# Mutating a minibinder against an EthD domain-containing protein

The target was an EthD domain-containing protein from Pseudomonadota.

Target sequence: MIKVVWFLKRAEGLPLAEFREWWLGHAQDVLNSQQAHLSGYVVNIRADDDDSAPGATSDDCEWDGIAEQWFADRAAFEAAYSNPSSATRADTLAHTSRFSRLVVDETRLR

Starting binder sequence: GIDADKIVKEAMKELDFNVSKEDKKEVYKKVKEWVEENEGKGVKLKDVLAKIKEELVDKVDTP

Modelled complex:
Amino acid sequence: MIKVVWFLKRAEGLPLAEFREWWLGHAQDVLNSQQAHLSGYVVNIRADDDDSAPGATSDDCEWDGIAEQWFADRAAFEAAYSNPSSATRADTLAHTSRFSRLVVDETRLR
Amino acid sequence: GIDADKIVKEAMKELDFNVSKEDKKEVYKKVKEWVEENEGKGVKLKDVLAKIKEELVDKVDTP
């Protein structure tokens, strides 16, 4: 099992609500194009102005959300990214100012 | 008037994508040349940001 985590920050001047709407539509496109290779897919978008967590402040957070992907093995992961769409890449770059990818070792503690 | 080096460096500080060091250098060079070629046409930071993103399309996996 290979787990990949993406961190995203919205483009400058793009309201969070519009970024959320874009990302949910984009995530469906990712699902449709990568479904044959994905074992799991979860998108976590910053909640609107919910400051209930101690010490948390959404204004200071570097990221607006996290996408999590699971692949059965490295071959599935590589296949999922082997045929990039220039249009999809351009669209993602237009809606973001920052993103980073991390391949992680997942440890489920409950 | 615009300092192409300064505006491109400022724009690249505002963007952070999962791109290799070598590709960042190539994008910097191409965008700086583009800014220099368009001097006097009112190039602004937002235009430089858009140009950087255009040059990255074929260099980066995206979420």

All structures and outcomes described here were computed, and none was measured.

## The binder's first helix and adjoining loop

The first step, Met12Phe, changed a binder residue in the first helix that had no persistent contact with the target. The variant ranked better and became the parent, the design on which further mutations were made. Phe12 made no lasting contact either. The target's Arg89 traded its salt bridge from binder Asp61 to Asp58, and binder Leu56 and Val60 lost contacts, but these shifts did not clearly explain the gain.

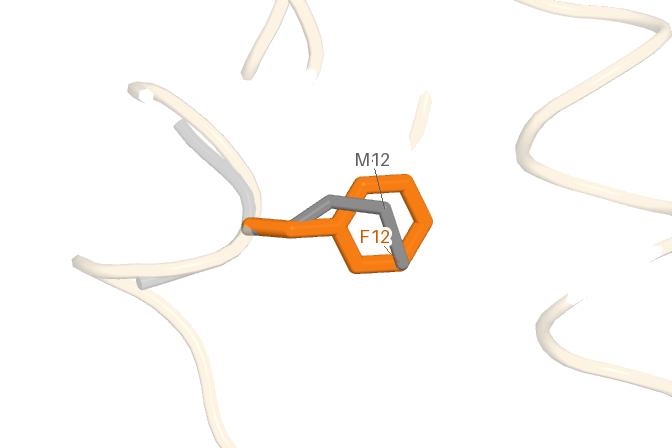
Met12Phe, with the old side chain gray and the new one orange; target residues are blue in the close-ups, though none is near enough to appear here. These views use one predicted model apiece and draw its polar contacts as dashes; the text follows the consensus of the predictions, so the two can differ.

Asp16Ser altered a loop residue that hydrogen-bonded, backbone to backbone, with Ser97 and Phe99 of a target strand, and that rested against the intervening Arg98 in a salt bridge. Predicted affinity was lower. Serine preserved the backbone bonds and the packing, so the missing charge pair was the likely cost.

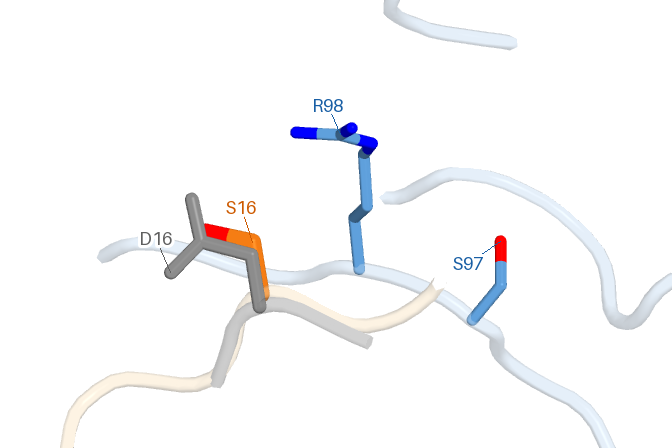
Asp16Ser beside target Ser97 and Arg98.

## The third helix and the tail

Lys53Arg replaced a third-helix lysine that lay against target Leu93 and hydrogen-bonded to the target backbone at Leu93 and Thr96. The design ranked far worse, and no reliable bound structure emerged. Since the charge was unchanged, the bulkier tip of arginine may have been hard to accommodate in this particular parent.

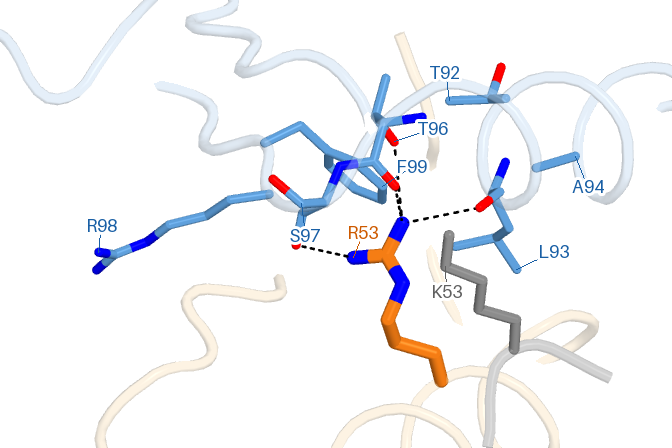
Lys53Arg with target Leu93, Thr96 and their neighbours.

Asp16Gln/Lys53Asp/Val60Ile/Thr62Val revisited both of those positions and reached into the binder's tail. There Val60 had touched target Phe99, and Thr62 had touched target Arg89, Thr92 and Phe99. The combination was computed to be strongly unfavorable, and its placement on the target was uncertain. Aspartate cannot donate lysine's hydrogen bonds to backbone carbonyls, which made Lys53Asp a suspect, although its share could not be separated.

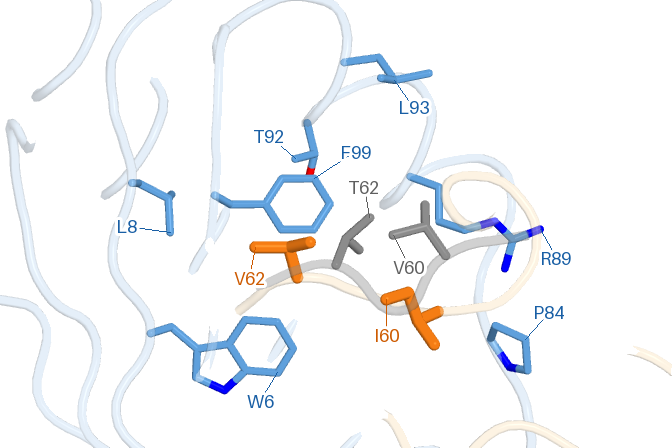
Thr62Val and Val60Ile near target residues including Arg89, Thr92 and Phe99.

Next came Glu14Gly/Asp16Asn/Asp58Glu/Asp61Gln. Binder Glu14 had sat near the like-charged target Glu12, Asp16 had paired with target Arg98, and Asp58 had bonded to target Ser86 and Arg89. Binder Asp61 had nestled against target Trp6, Tyr81 and Arg101, forming a salt bridge with that arginine.

The modelled interaction got weaker. Glu58 kept its partners, Gly14 grazed the target strand, and binder Leu56 regained contact with target Leu93. However, Asn16 lost its salt bridge, while Gln61 left target Tyr81 and held Arg101 by only a hydrogen bond. Losing these charge pairs probably outweighed any relief from repulsion at position 14.

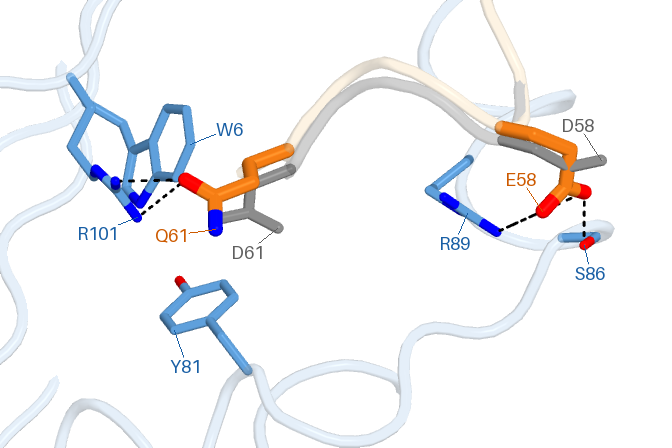
Asp61Gln and Asp58Glu with target Trp6, Tyr81, Ser86, Arg89 and Arg101.

## The loop along the target strand

Phe17Thr exchanged an aromatic ring that lay across target Leu93 and the stretch from Thr96 to Phe99. Predicted affinity was much lower, with no dependable binding arrangement. A small, polar threonine presumably could not cover the surface that the ring had buried.

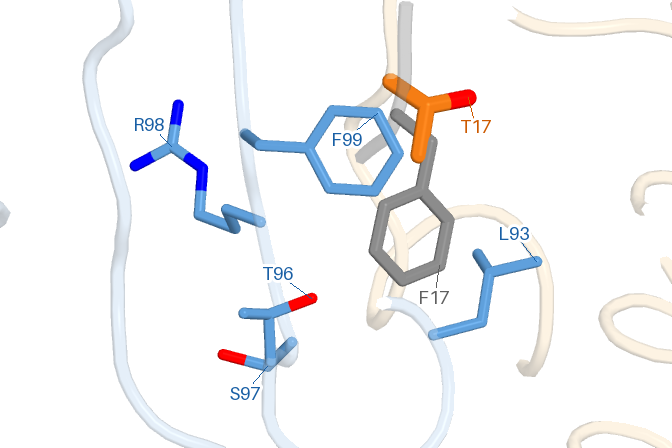
Phe17Thr against target Leu93 and Thr96 through Phe99.

Leu15Thr shortened a side chain that leaned on target Ser97. This step ranked worse than the parent. Threonine only brushed Ser97, suggesting that leucine's reach was useful; renewed packing of binder Leu56 on target Leu93 evidently did not compensate.

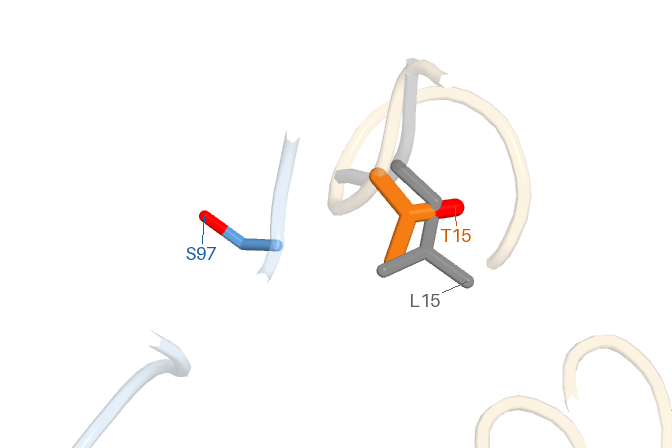
Leu15Thr next to target Ser97.

Asp16Glu lengthened the acidic side chain paired with target Arg98. Predicted affinity was essentially unchanged, and the mutation was not carried forward. Glutamate retained both the salt bridge and the backbone bonds. Set beside the serine result, this suggested that charge mattered more than length in this parent.

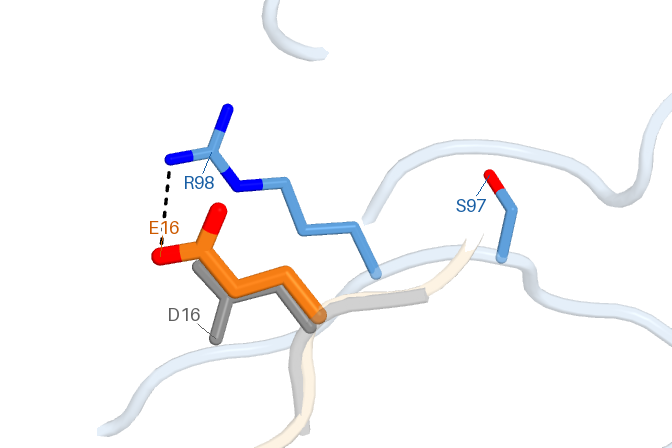
Asp16Glu with target Ser97 and Arg98.

## Packing surfaces of the tail, loop and third helix

Lys53Asp/Val57Thr/Thr62Ala/Pro63Phe changed the lysine bonded to the target backbone and the threonine beside target Thr92, along with Val57, which contacted target Ser86, Arg89 and Ala90. The terminal Pro63 had been tucked against target Trp6, Leu8, Thr92 and Phe99, its backbone hydrogen-bonded to target His26.

The modelled interaction got far weaker, and the binder could not be placed reliably. Lys53Asp was again a plausible cause, but so were a more polar residue at 57 and a reshaped tail.

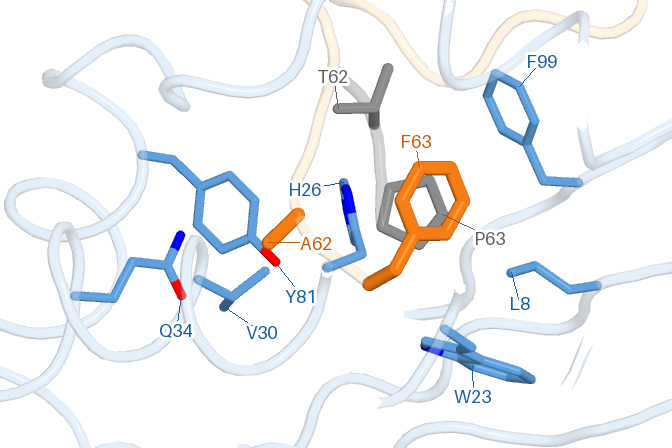
Pro63Phe and Thr62Ala among target residues including Leu8, His26, Tyr81 and Phe99.

Asp16Phe put an aromatic ring in place of the acid facing target Arg98. The change was computed to be unfavorable. Phenylalanine kept the backbone bonds and packed against target Arg98 and Ser100, but the added surface apparently did not repay the lost salt bridge.

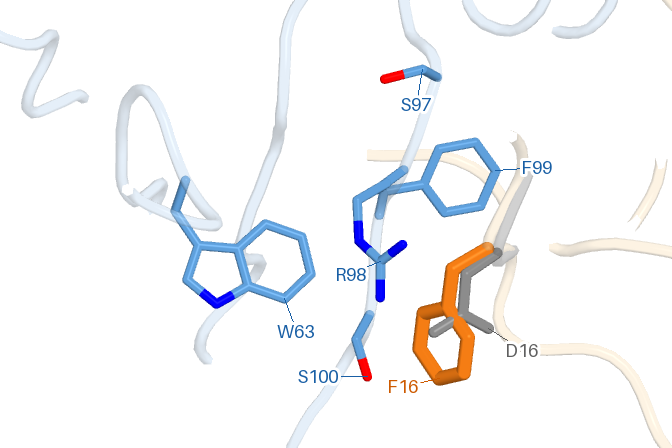
Asp16Phe with target Trp63 and Ser97 through Ser100.

Phe17Tyr/Lys53Ile/Leu56Tyr/Val57Ile altered the binder around target Leu93, which Phe17 and Lys53 pressed against and Leu56 only skimmed; Val57 met the same target helix at Ala90. The variant ranked far worse and yielded no trustworthy complex. Isoleucine at 53 could offer no side-chain hydrogen bonds, and the larger residues may have crowded the interface, but no single mutation could be blamed.

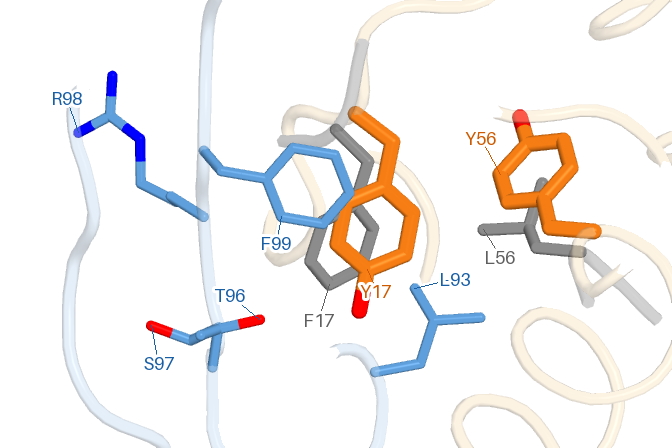
Phe17Tyr and Leu56Tyr near target Leu93 and Thr96 through Phe99.

## The helices and the interface rim

Leu49Lys placed a positive charge at a third-helix position that had no regular contact with the target. Predicted affinity was higher, and this design, which also carried Phe12, became the parent. Lys49 formed a salt bridge with target Glu12. Its long, flexible side chain probably helped by reaching an acid at the rim while leaving the central contacts intact.

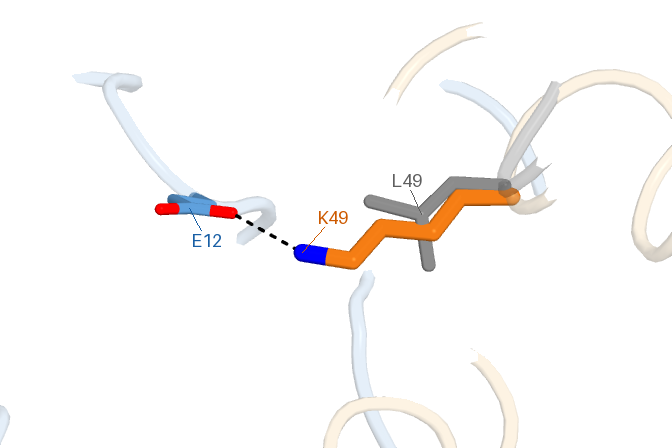
Leu49Lys and target Glu12.

Asp16Ser/Glu37Lys/Ala50Asp/Lys53Arg followed. In this parent, Asp16 still lay along the target strand but no longer formed a salt bridge with target Arg98. Lys53 held the target backbone at Leu93 and Thr96, while Glu37 and Ala50 had no stable target partners. The combination was computed to be favorable and became the new parent.

Ser16 and Arg53 reproduced their predecessors' contacts, and Lys37 and Asp50 gained none, so the contacts did not explain the improvement. Asp16Ser and Lys53Arg had each ranked worse alone in the earlier parent. Serine may have cost less with no salt bridge left to lose, and Asp50, about a helical turn from Arg53, may have steadied the arginine. Neither idea was tested separately, but the step showed that a mutation's result alone need not foretell that of a combination.

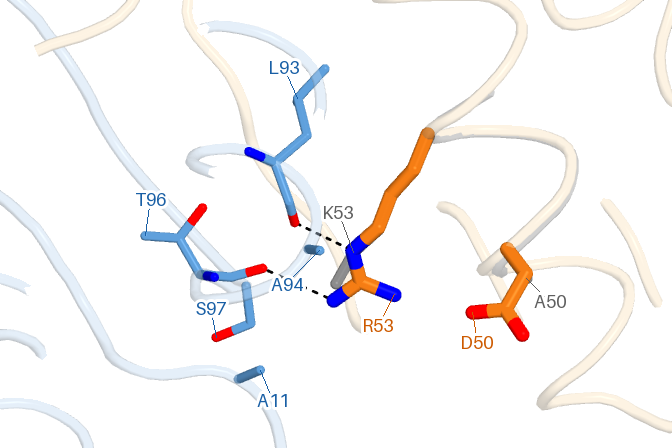
Lys53Arg and Ala50Asp with target Ala11, Leu93, Ala94, Thr96 and Ser97.

## The tail and the strand-facing loop

Pro63Lys replaced the compact terminal residue seated against target Trp6, Leu8, Thr92 and Phe99. The modelled interaction got weaker. Lysine touched target Val30 instead and lost the backbone bond to target His26. The tail also rearranged: binder Val60 and Thr62 gained contacts, while Asp61 left target Trp6 and Tyr81. This largely nonpolar site seemed to suit a small ring better than a long, charged chain.

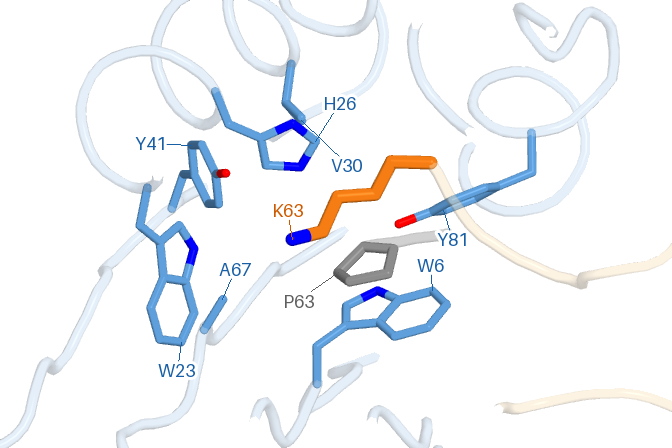
Pro63Lys, with the old binder overlaid on the new pose, near target residues including Trp6, His26, Val30 and Tyr81.

Phe17Arg introduced a charge where the ring lay on target Leu93 and Thr96 through Phe99. It was computed to be highly unfavorable, leaving the bound arrangement uncertain. Arginine is large but costly to bury, and target Arg98 may have repelled it. Together with the threonine result, this pointed to a need for nonpolar bulk.

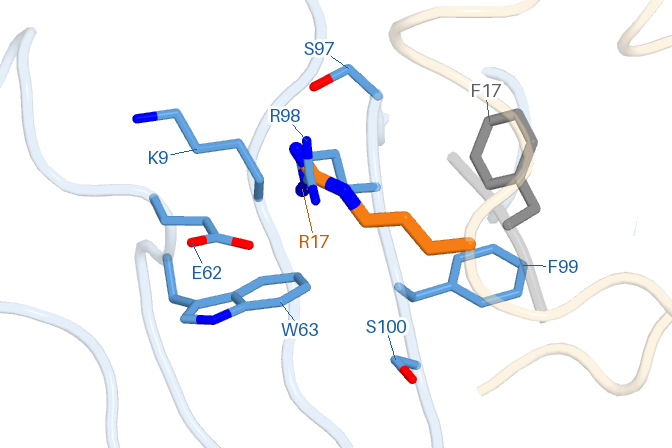
Phe17Arg, overlaid on the earlier design's pose, with target Lys9, Glu62, Trp63 and Ser97 through Ser100.

Asp58Ser changed a tail residue that, in this parent, only hydrogen-bonded to target Ser86. The variant ranked about the same, and the parent was retained. Serine lost that bond and merely grazed target Arg89, which suggested that the bond contributed little.

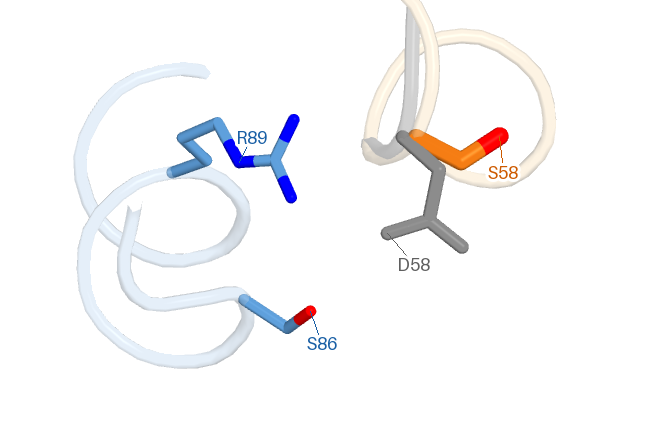
Asp58Ser beside target Ser86 and Arg89.

## The whole interface

The best design carried Met12Phe/Asp16Ser/Glu37Lys/Leu49Lys/Ala50Asp/Lys53Arg. It ranked far better than the start, and its interface was predicted with confidence.

Final binder sequence: GIDADKIVKEAFKELSFNVSKEDKKEVYKKVKEWVEKNEGKGVKLKDVKDKIREELVDKVDTP

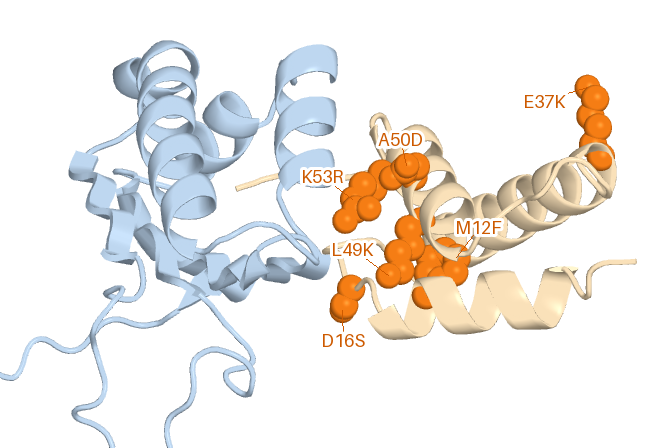
The final complex, with the target pale blue, the binder pale orange and the side chains that differ from the start as orange spheres.

The predictions favored a binder loop whose backbone at positions 16 and 18 paired with the target's Ser97–Phe99 strand, supported by leucine at 15 and phenylalanine at 17. An acid at 16 was preferred where it paired with target Arg98, although the best design had serine. On the third helix, they favored a positive charge at 49 facing target Glu12, and a long hydrogen-bond donor at 53 reaching the target backbone at Leu93 and Thr96. Lysine filled that role, whereas arginine did so only alongside other mutations.

In the tail, the predictions favored a compact proline at 63 and, less certainly, an acid at 61 near target Arg101, while position 58 tolerated serine. Phe12 was also preferred, for no clear structural reason. They disfavored small polar or charged residues at 17, threonine at 15, lysine at 63 and every tested combination that removed the positive charge at 53.